The target is a methyl-accepting chemotaxis protein from Listeria, or possibly just one domain of it. The site is a long helical surface, with a strip of mostly hydrophobic side chains bordered by polar and charged ones. Any effect on binding described here is a prediction, since structures and outcomes alike were computed rather than measured.

Target sequence: MQNHHQETQTQVNILKEDTQEIQEIVAIINKIASQTNLLALNAAIEAARAGENGRGFAVVADEVRKLSNQVESAIRQVEESTKNITVNVSKMSAGIKEIEKSIHTSKEEISTSIDNSTKLEGSSKHLTEEALSFEKTV

Starting design, a 73-residue minibinder: DERERKKKVKKKGKKKKRLAKARKQFVKQLKKDAKELQKLADKSPNPAINPILKAFAEAYKKTIDRAIKKAEK

Predicted starting complex, target first:
Amino acid sequence: MQNHHQETQTQVNILKEDTQEIQEIVAIINKIASQTNLLALNAAIEAARAGENGRGFAVVADEVRKLSNQVESAIRQVEESTKNITVNVSKMSAGIKEIEKSIHTSKEEISTSIDNSTKLEGSSKHLTEEALSFEKTV
Amino acid sequence: DERERKKKVKKKGKKKKRLAKARKQFVKQLKKDAKELQKLADKSPNPAINPILKAFAEAYKKTIDRAIKKAEK
Repeated sequence: MQNHHQETQTQVNILKEDTQEIQEIVAIINKIASQTNLLALNAAIEAARAGENGRGFAVVADEVRKLSNQVESAIRQVEESTKNITVNVSKMSAGIKEIEKSIHTSKEEISTSIDNSTKLEGSSKHLTEEALSFEKTV
Repeated sequence: DERERKKKVKKKGKKKKRLAKARKQFVKQLKKDAKELQKLADKSPNPAINPILKAFAEAYKKTIDRAIKKAEK
């Protein structure tokens, strides 16, 4: 029972760490995608200002803008899934805490039961000694 | 009228320099972003994210190659 609880707690902690790492990486990718999108917008503006001389640059700027939008869309889905996993990990952590509390209560009850059994053993020994003493008097 | 022609030539030269500067900065920043994504992919052992990072780095590399090719025209 305790071994099972410890293994589950360890696995939940590993999952929490993995989820935090994914969230950090997602934040970095979002930052780069946003910077690239802004860069592509500025490039498109400069290409438009150049007129005919900027047509090739305008095509590349538009391709980069589309790429950045696709990246942002894809990473948004990853971010949402990661947030859902974080919520589920929190629910698992709360459930494990409740199990730990129940184990602690059970240990206290067992300790009390052992203490009562020890007292009962002592009383039984005392009664046996009294019975033997009485037998000698007679 | 001579003033008007000189103004037009000067304006055209400014636009050409501005476009060249914008292309150079654009390519420079894309190369930097591609390196950053590749470095992140090499550093992170997470199998859920590494394929995504590699795909982004590859897309940036292809876009950089296209931009350089267009600039050579």

The binder laid two helices, joined by a short loop, along this strip. Every substitution below was in the binder, and each mutant was made from and compared with the current lead, initially the starting design.

The first mutant was Lys70→Leu, in the second helix, where the lysine lay against the target's Gly56 and Val60. It scored level with the starting design and was not kept. Leucine held on to Val60 but left Gly56, so a purely hydrophobic side chain seemed to offer nothing beyond what the lysine's carbon stem supplied.

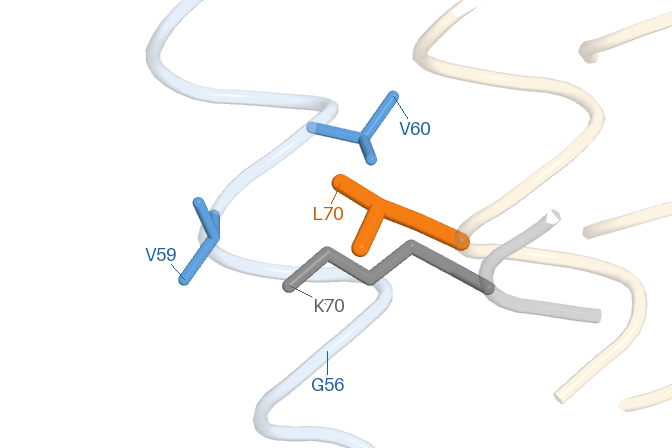
Lys70→Leu near the target's Gly56, Val59 and Val60, with the old side chain in gray, the new one in orange and target residues in blue. Each close-up shows one of several predicted models, with close polar atoms joined by dashes; only those that persist from model to model count as bonds in the text.

Ala22→Pro replaced a first-helix alanine that rested against the target's Glu46. This mutant scored below the current lead. Proline still touched Glu46, but the binder's Leu19 lost the target's Gly54 and its Ile49 lost the target's Ile25. Proline cannot donate a backbone hydrogen bond, so it probably disturbed the helix.

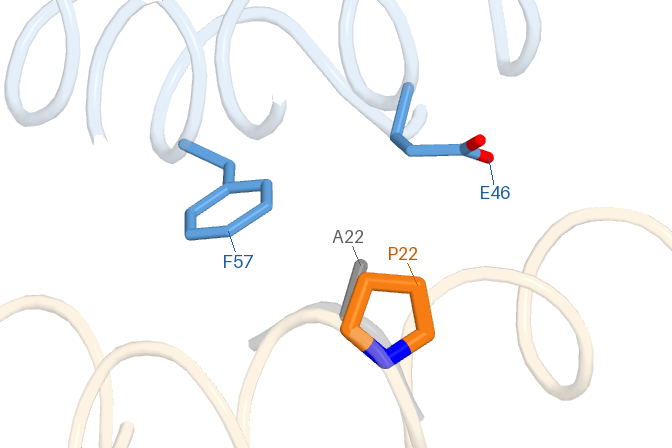
Ala22→Pro beside the target's Glu46 and Phe57.

Next came Leu19→Val/Phe56→Tyr. In the first helix, Leu19 had covered the target's Ala50, Asn53, Gly54 and Phe57, while in the second, Phe56 met its Ile29 and Val71. The pair scored below the current lead. Tyrosine retained the phenylalanine's partners, whereas the shorter valine reached only Ala50. That lost coverage is a plausible cause, though a cost from putting a hydroxyl in hydrophobic surroundings cannot be excluded.

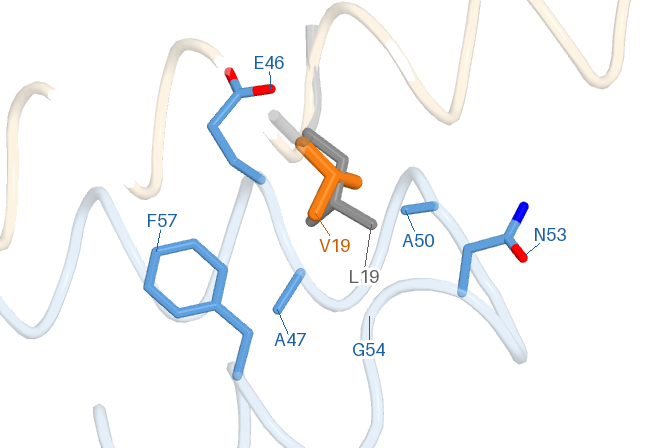
Leu19→Val with the target's Ala50, Asn53, Gly54 and Phe57 among the surrounding residues.

Phe56→Trp enlarged the same ring that sat against the target's Ile29 and Val71. The mutant scored about even with the current lead, and phenylalanine stayed. Tryptophan kept both partners and spread to the target's Ile32, Ala33 and Leu67. There was apparently room for it, but the wider contact brought no predicted benefit.

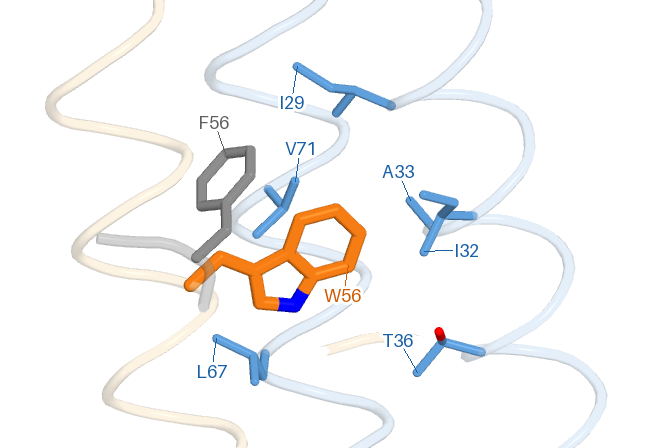
Phe56→Trp among the target's Ile29, Ile32, Ala33, Leu67 and Val71.

Asp33→Asn/Tyr60→Phe changed a residue in each helix, both hydrogen-bonded to the target's Thr36. Asp33 also touched the target's Ile32, and Tyr60 leaned on its Thr36 and Leu67. This mutant scored above the starting design and became the current lead. Asparagine preserved the aspartate's contacts, while phenylalanine gave up the hydrogen bond and settled against the target's Ile32, Ala33 and Val71. Shedding a charge and a hydroxyl may have made this largely nonpolar patch easier to bury, but neither substitution can be credited alone.

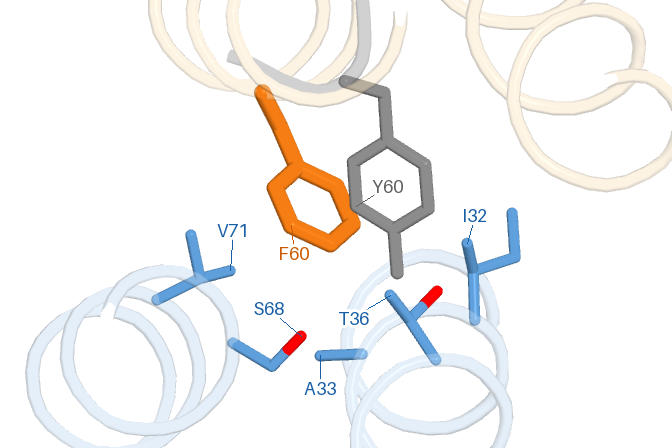
Tyr60→Phe near the target's Ile32, Ala33, Thr36 and Val71, with the old binder laid onto the new pose.

In Glu36→Asp/Ala67→Ser, the first-helix glutamate had lain against the target's Ile32, and the second-helix alanine only grazed its Val60 and Val64. The mutant scored no differently to speak of and was set aside. Aspartate hardly reached Ile32, serine remained as marginal as alanine, and the binder's Ser44 picked up a hydrogen bond to the target's Glu21. Neither substituted position appeared to bear much load.

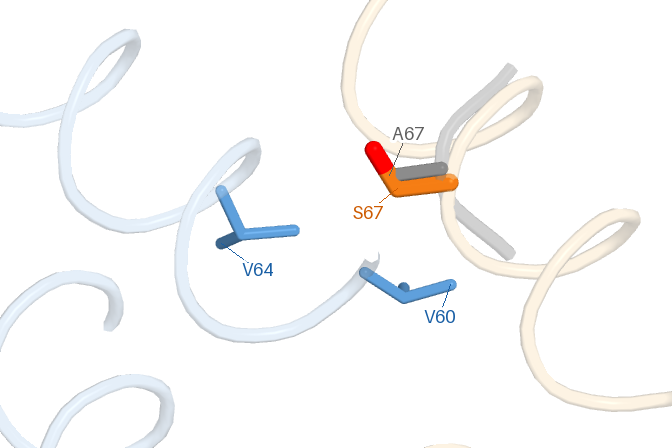
Ala67→Ser opposite the target's Val60 and Val64.

Leu37→Asn altered another first-helix residue in contact with the target's Ile32. Here the score fell below the current lead's. Asparagine made only a glancing contact with Ile32, and the binder's Phe56 lost the target's Ile29. A polar amide was probably a poor substitute for leucine in this hydrophobic cluster.

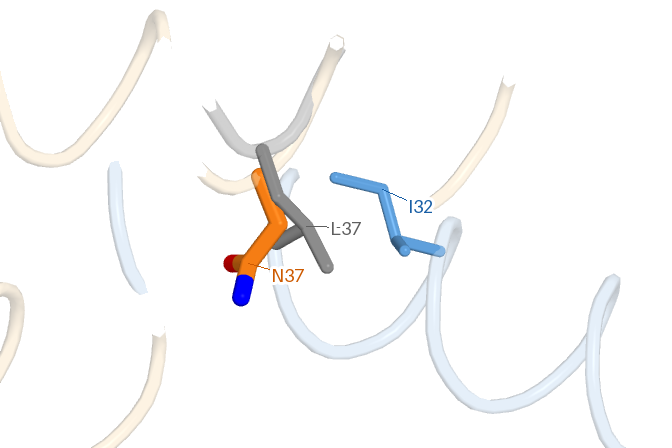
Leu37→Asn next to the target's Ile32.

Asn50→Arg changed a second-helix residue that had no stable contact with the target. It scored above the current lead and was carried forward. Arginine found no lasting partner either. Elsewhere, the binder's Ser44 and Ile49 engaged the target's Glu21 and its Ile64 met the target's Leu67, while contacts with the target's Ile32 and Ile75 slipped. Arginine favors helices more than asparagine does, so it may have helped indirectly, but the contacts did not establish a cause.

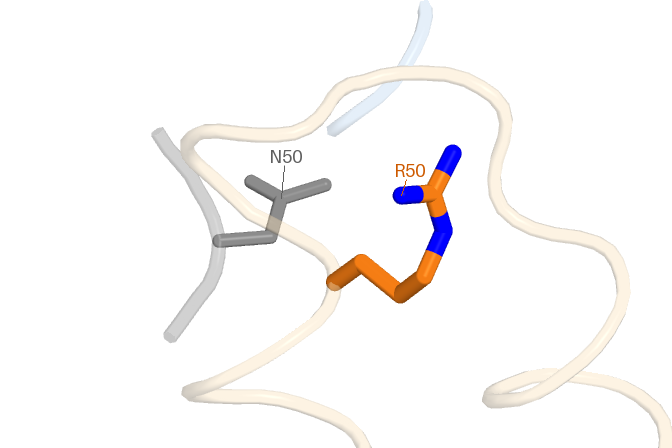
Asn50→Arg with the old binder laid onto the new pose and no target residue close enough to be drawn.

Asn33→Leu replaced the amide that was hydrogen-bonded to the target's Thr36. The result scored on a par with the current lead, which kept its asparagine. Leucine nestled against the target's Gln35, Thr36 and Leu39, and this nonpolar contact may have roughly compensated for the missing hydrogen bond.

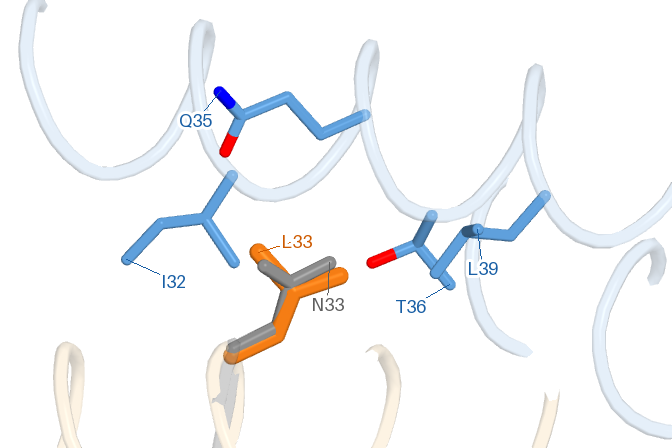
Asn33→Leu facing the target's Ile32, Gln35, Thr36 and Leu39.

Glu36→Tyr put a ring where the glutamate touched the target's Ile32. This one scored below the current lead. Tyrosine reached the target's Ile28 as well, but the binder's Leu40 came away from the target's Ile25 and Ile29, and Ser44 lost its hydrogen bond to the target's Glu21. Since the smaller aspartate had been tolerated in a pair, bulk may have been the problem, lifting the end of the first helix.

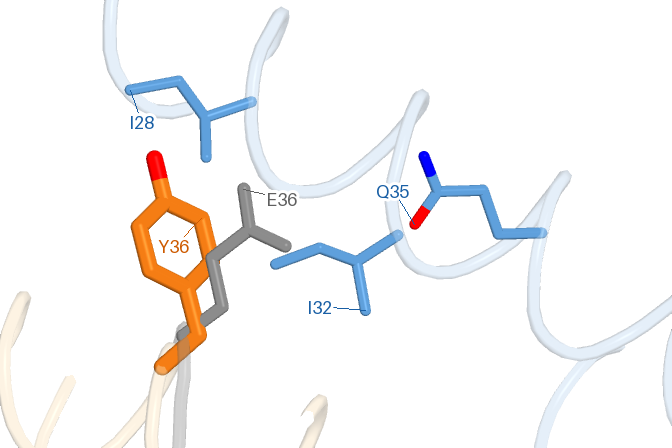
Glu36→Tyr alongside the target's Ile28, Ile32 and Gln35.

The next mutant was Phe26→Met/Phe60→Tyr. From the first helix, Phe26 contacted the target's Leu39, Ala43, Phe57, Val60 and Val64, and Phe60 touched its Leu67 and Val71. The combination scored much like the current lead and was not adopted. Methionine retained only Phe57 and Val60. Tyrosine kept its predecessor's partners, added the target's Ile32 and took over the hydrogen bond to its Thr36 from the binder's Asn33. The binder's Ala22 and Leu30 also gained contacts, so losses and gains may have cancelled.

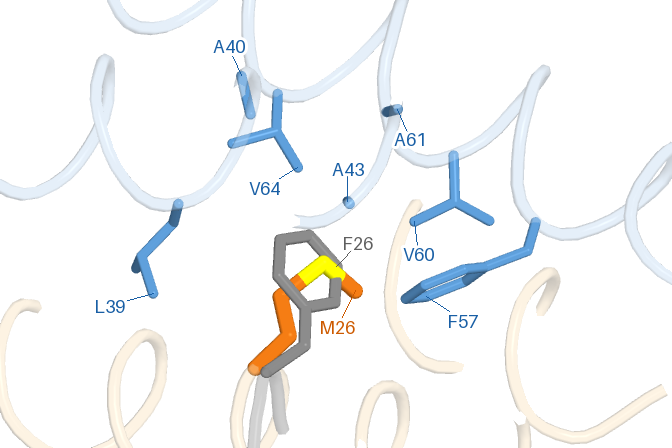
Phe26→Met amid the target's Leu39, Ala43, Phe57, Val60 and Val64.

Leu53→Phe enlarged a second-helix side chain that rested on the target's Ile25. Its score was essentially unchanged from the current lead's, so leucine remained. The ring bridged the target's Ile25 and Ile29, and the binder's Ile49 reached the target's Asp18. As with tryptophan at binder position 56, added contact did not translate into a predicted gain.

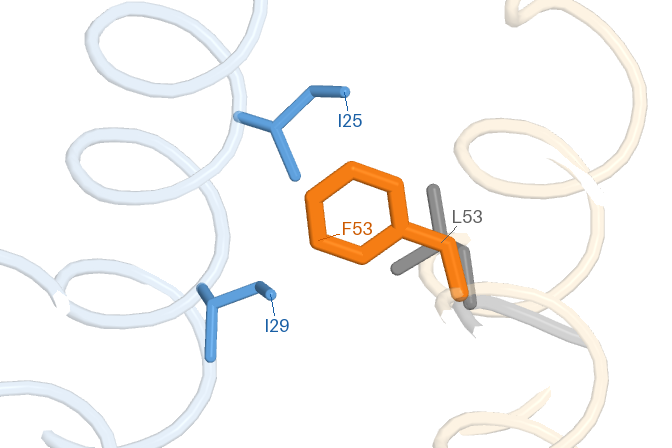
Leu53→Phe against the target's Ile25 and Ile29.

Ser44→Arg/Pro45→Arg rewrote part of the loop, where serine hydrogen-bonded to the target's Glu21 and proline lay against it. The mutant scored below the current lead. Despite their opposite charge, neither arginine formed a salt bridge with Glu21: Arg44 lay on the target's Ile25, and Arg45 only brushed the glutamate. Several contacts at the far end of the second helix also disappeared. The original pair may have set a loop shape that positioned the helices.

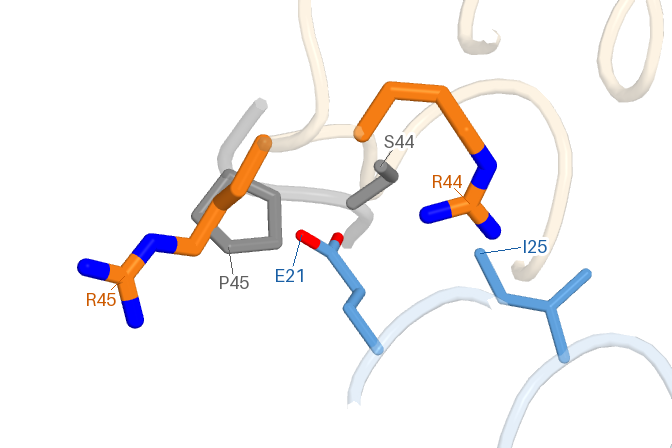
Ser44→Arg/Pro45→Arg near the target's Glu21 and Ile25.

Arg23→Met/Lys70→His exchanged two basic residues. The first-helix arginine lay on the target's Phe57, and the lysine by now touched its Val60 and formed a salt bridge with its Glu63. Together the substitutions scored below the current lead. Methionine stayed on Phe57, and histidine met the target's Gly56 and Val60 but not Glu63, which paired with the binder's Arg66 instead. The binder's Asn46 also lost a hydrogen bond to the target's Asp18. Losing either positive charge could have mattered, although leucine at position 70 had been harmless in the starting design.

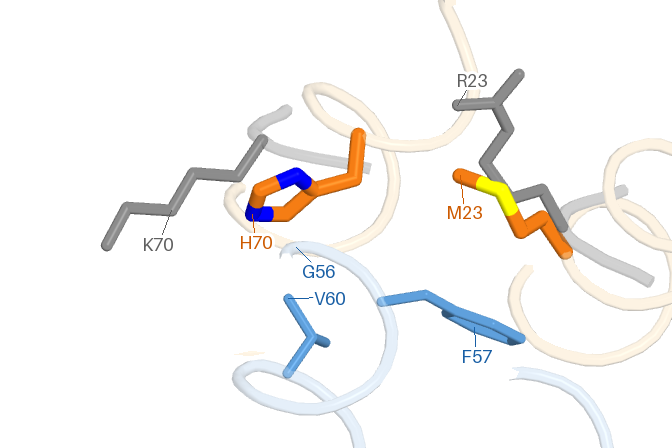
Arg23→Met/Lys70→His by the target's Gly56, Phe57 and Val60, with the old binder laid onto the new pose.

Arg23→His/Pro45→Ser again changed the arginine on the target's Phe57, this time with the loop proline beside its Glu21. Against the current lead, it scored lower. Histidine maintained the Phe57 contact, serine scarcely met Glu21, and the binder's Leu40 and Ile64 lost the target's Ile29 and Leu67, respectively, while other contacts formed. A more flexible loop or the loss of a cation beside an aromatic ring could each explain the drop.

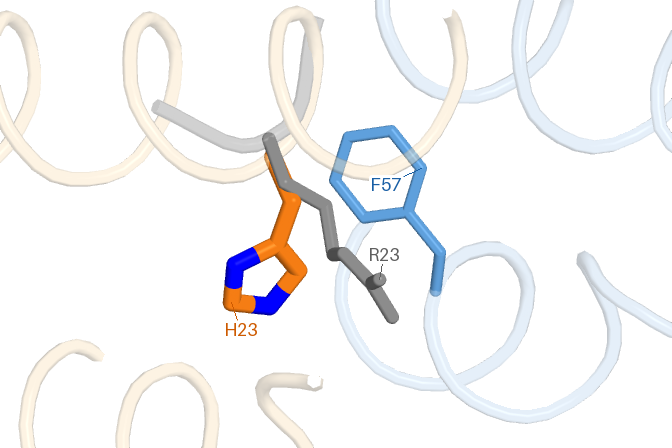
Arg23→His next to the target's Phe57.

Gln29→Gly removed a first-helix side chain that lay against the target's Leu39. The mutant scored above the current lead and took its place. Glycine made almost no contact with Leu39, and the binder's Ala71 lost the target's Val60. With nothing gained, the contacts did not explain the result, especially as glycine usually destabilizes a helix. Perhaps a polar side chain was costly to hold against that leucine.

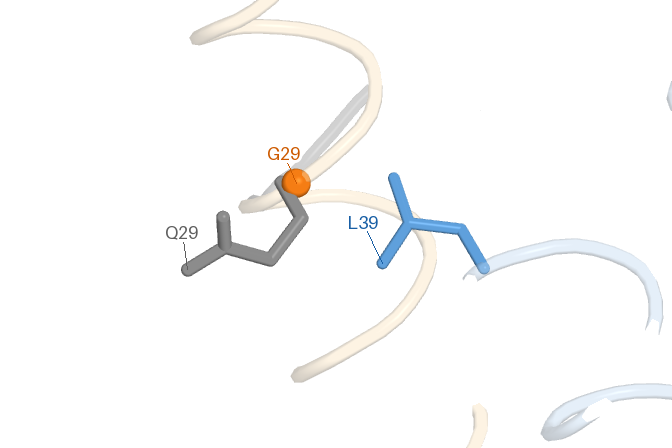
Gln29→Gly opposite the target's Leu39.

Leu53→Phe was then tried in this glycine-containing design, where the leucine still touched the target's Ile25. This time it scored below the current lead. The ring again spanned the target's Ile25 and Ile29, but the binder's Phe56 gained the target's Ile75 while its Ile64 lost the target's Leu67. That hints at a small shift of the second helix, and shows how a substitution tolerated in one background can fare differently in another.

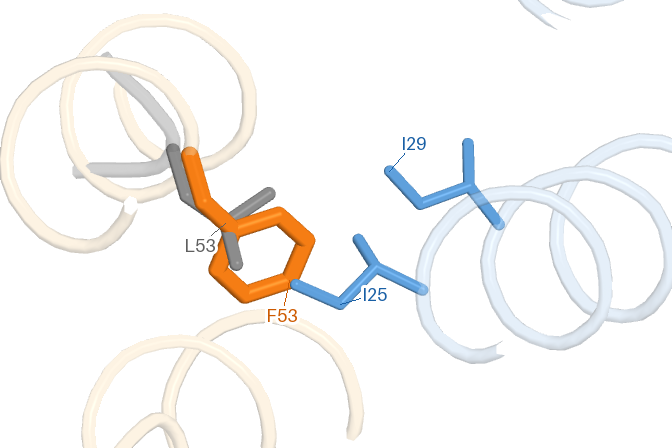
Leu53→Phe in the Gly29 background, beside the target's Ile25 and Ile29.

Arg23→Lys made a conservative exchange at the residue lying on the target's Phe57. It scored roughly the same as the current lead, and arginine was retained. Lysine kept the contact, probably because it also offers a long carbon stem and a positive charge. That would fit the lower scores with methionine and histidine, though both came with a second substitution.

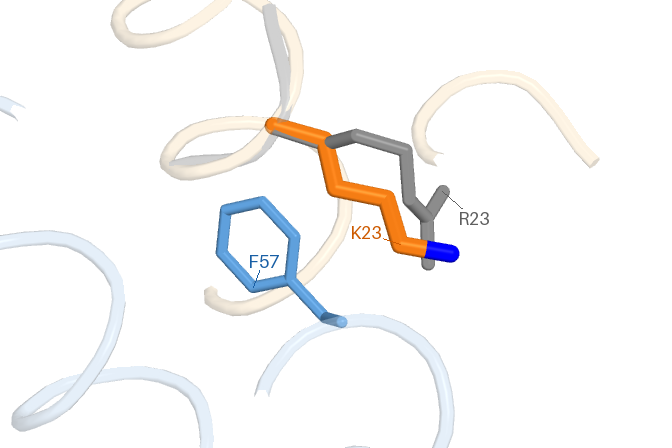
Arg23→Lys against the target's Phe57.

The best design overall carried Gln29→Gly/Asp33→Asn/Asn50→Arg/Tyr60→Phe. It scored far above the starting design, and its interface was predicted with confidence.

Final design: DERERKKKVKKKGKKKKRLAKARKQFVKGLKKNAKELQKLADKSPNPAIRPILKAFAEAFKKTIDRAIKKAEK

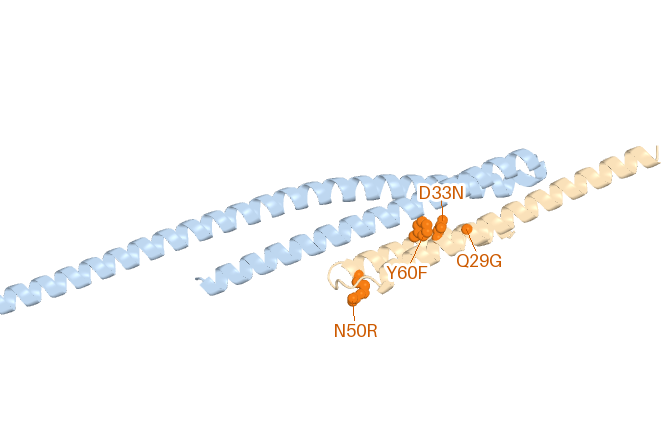
The whole final complex, with the target in pale blue, the binder in pale orange and the side chains that differ from the start as orange spheres.

For this target, the predictions favor a binder that covers the hydrophobic strip with well-fitted nonpolar side chains. At one end, the binder's Leu19 and Phe26 surrounded the target's Phe57, with Phe26 extending to its Leu39, Ala43, Val60 and Val64, although methionine there was tolerated in a pair. Farther along, the binder's Leu37, Leu40, Ile49 and Leu53 covered the target's run of Ile22, Ile25, Ile28 and Ile32. Aromatic rings at binder positions 56 and 60 met the target's Ile29, Leu67 and Val71.

Around that core, the models favor a neutral residue at binder position 33 near the target's Thr36, glycine over glutamine at 29, arginine over asparagine at 50, and a long basic side chain at 23. They also favor keeping the binder's Ser44, Pro45 and Asn46 loop by the target's Asp18 and Glu21. The binder's Arg18 and Lys70 formed salt bridges with the target's Glu46 and Glu63, though neither bridge was shown to be essential.

The predictions argue against proline at binder position 22, a polar replacement for Leu37, a bulky ring at 36 and, less certainly, a shorter residue at 19. Extra size alone was not rewarded: larger rings at 36, 53 and 56 all touched more of the target, and none scored above the design it came from.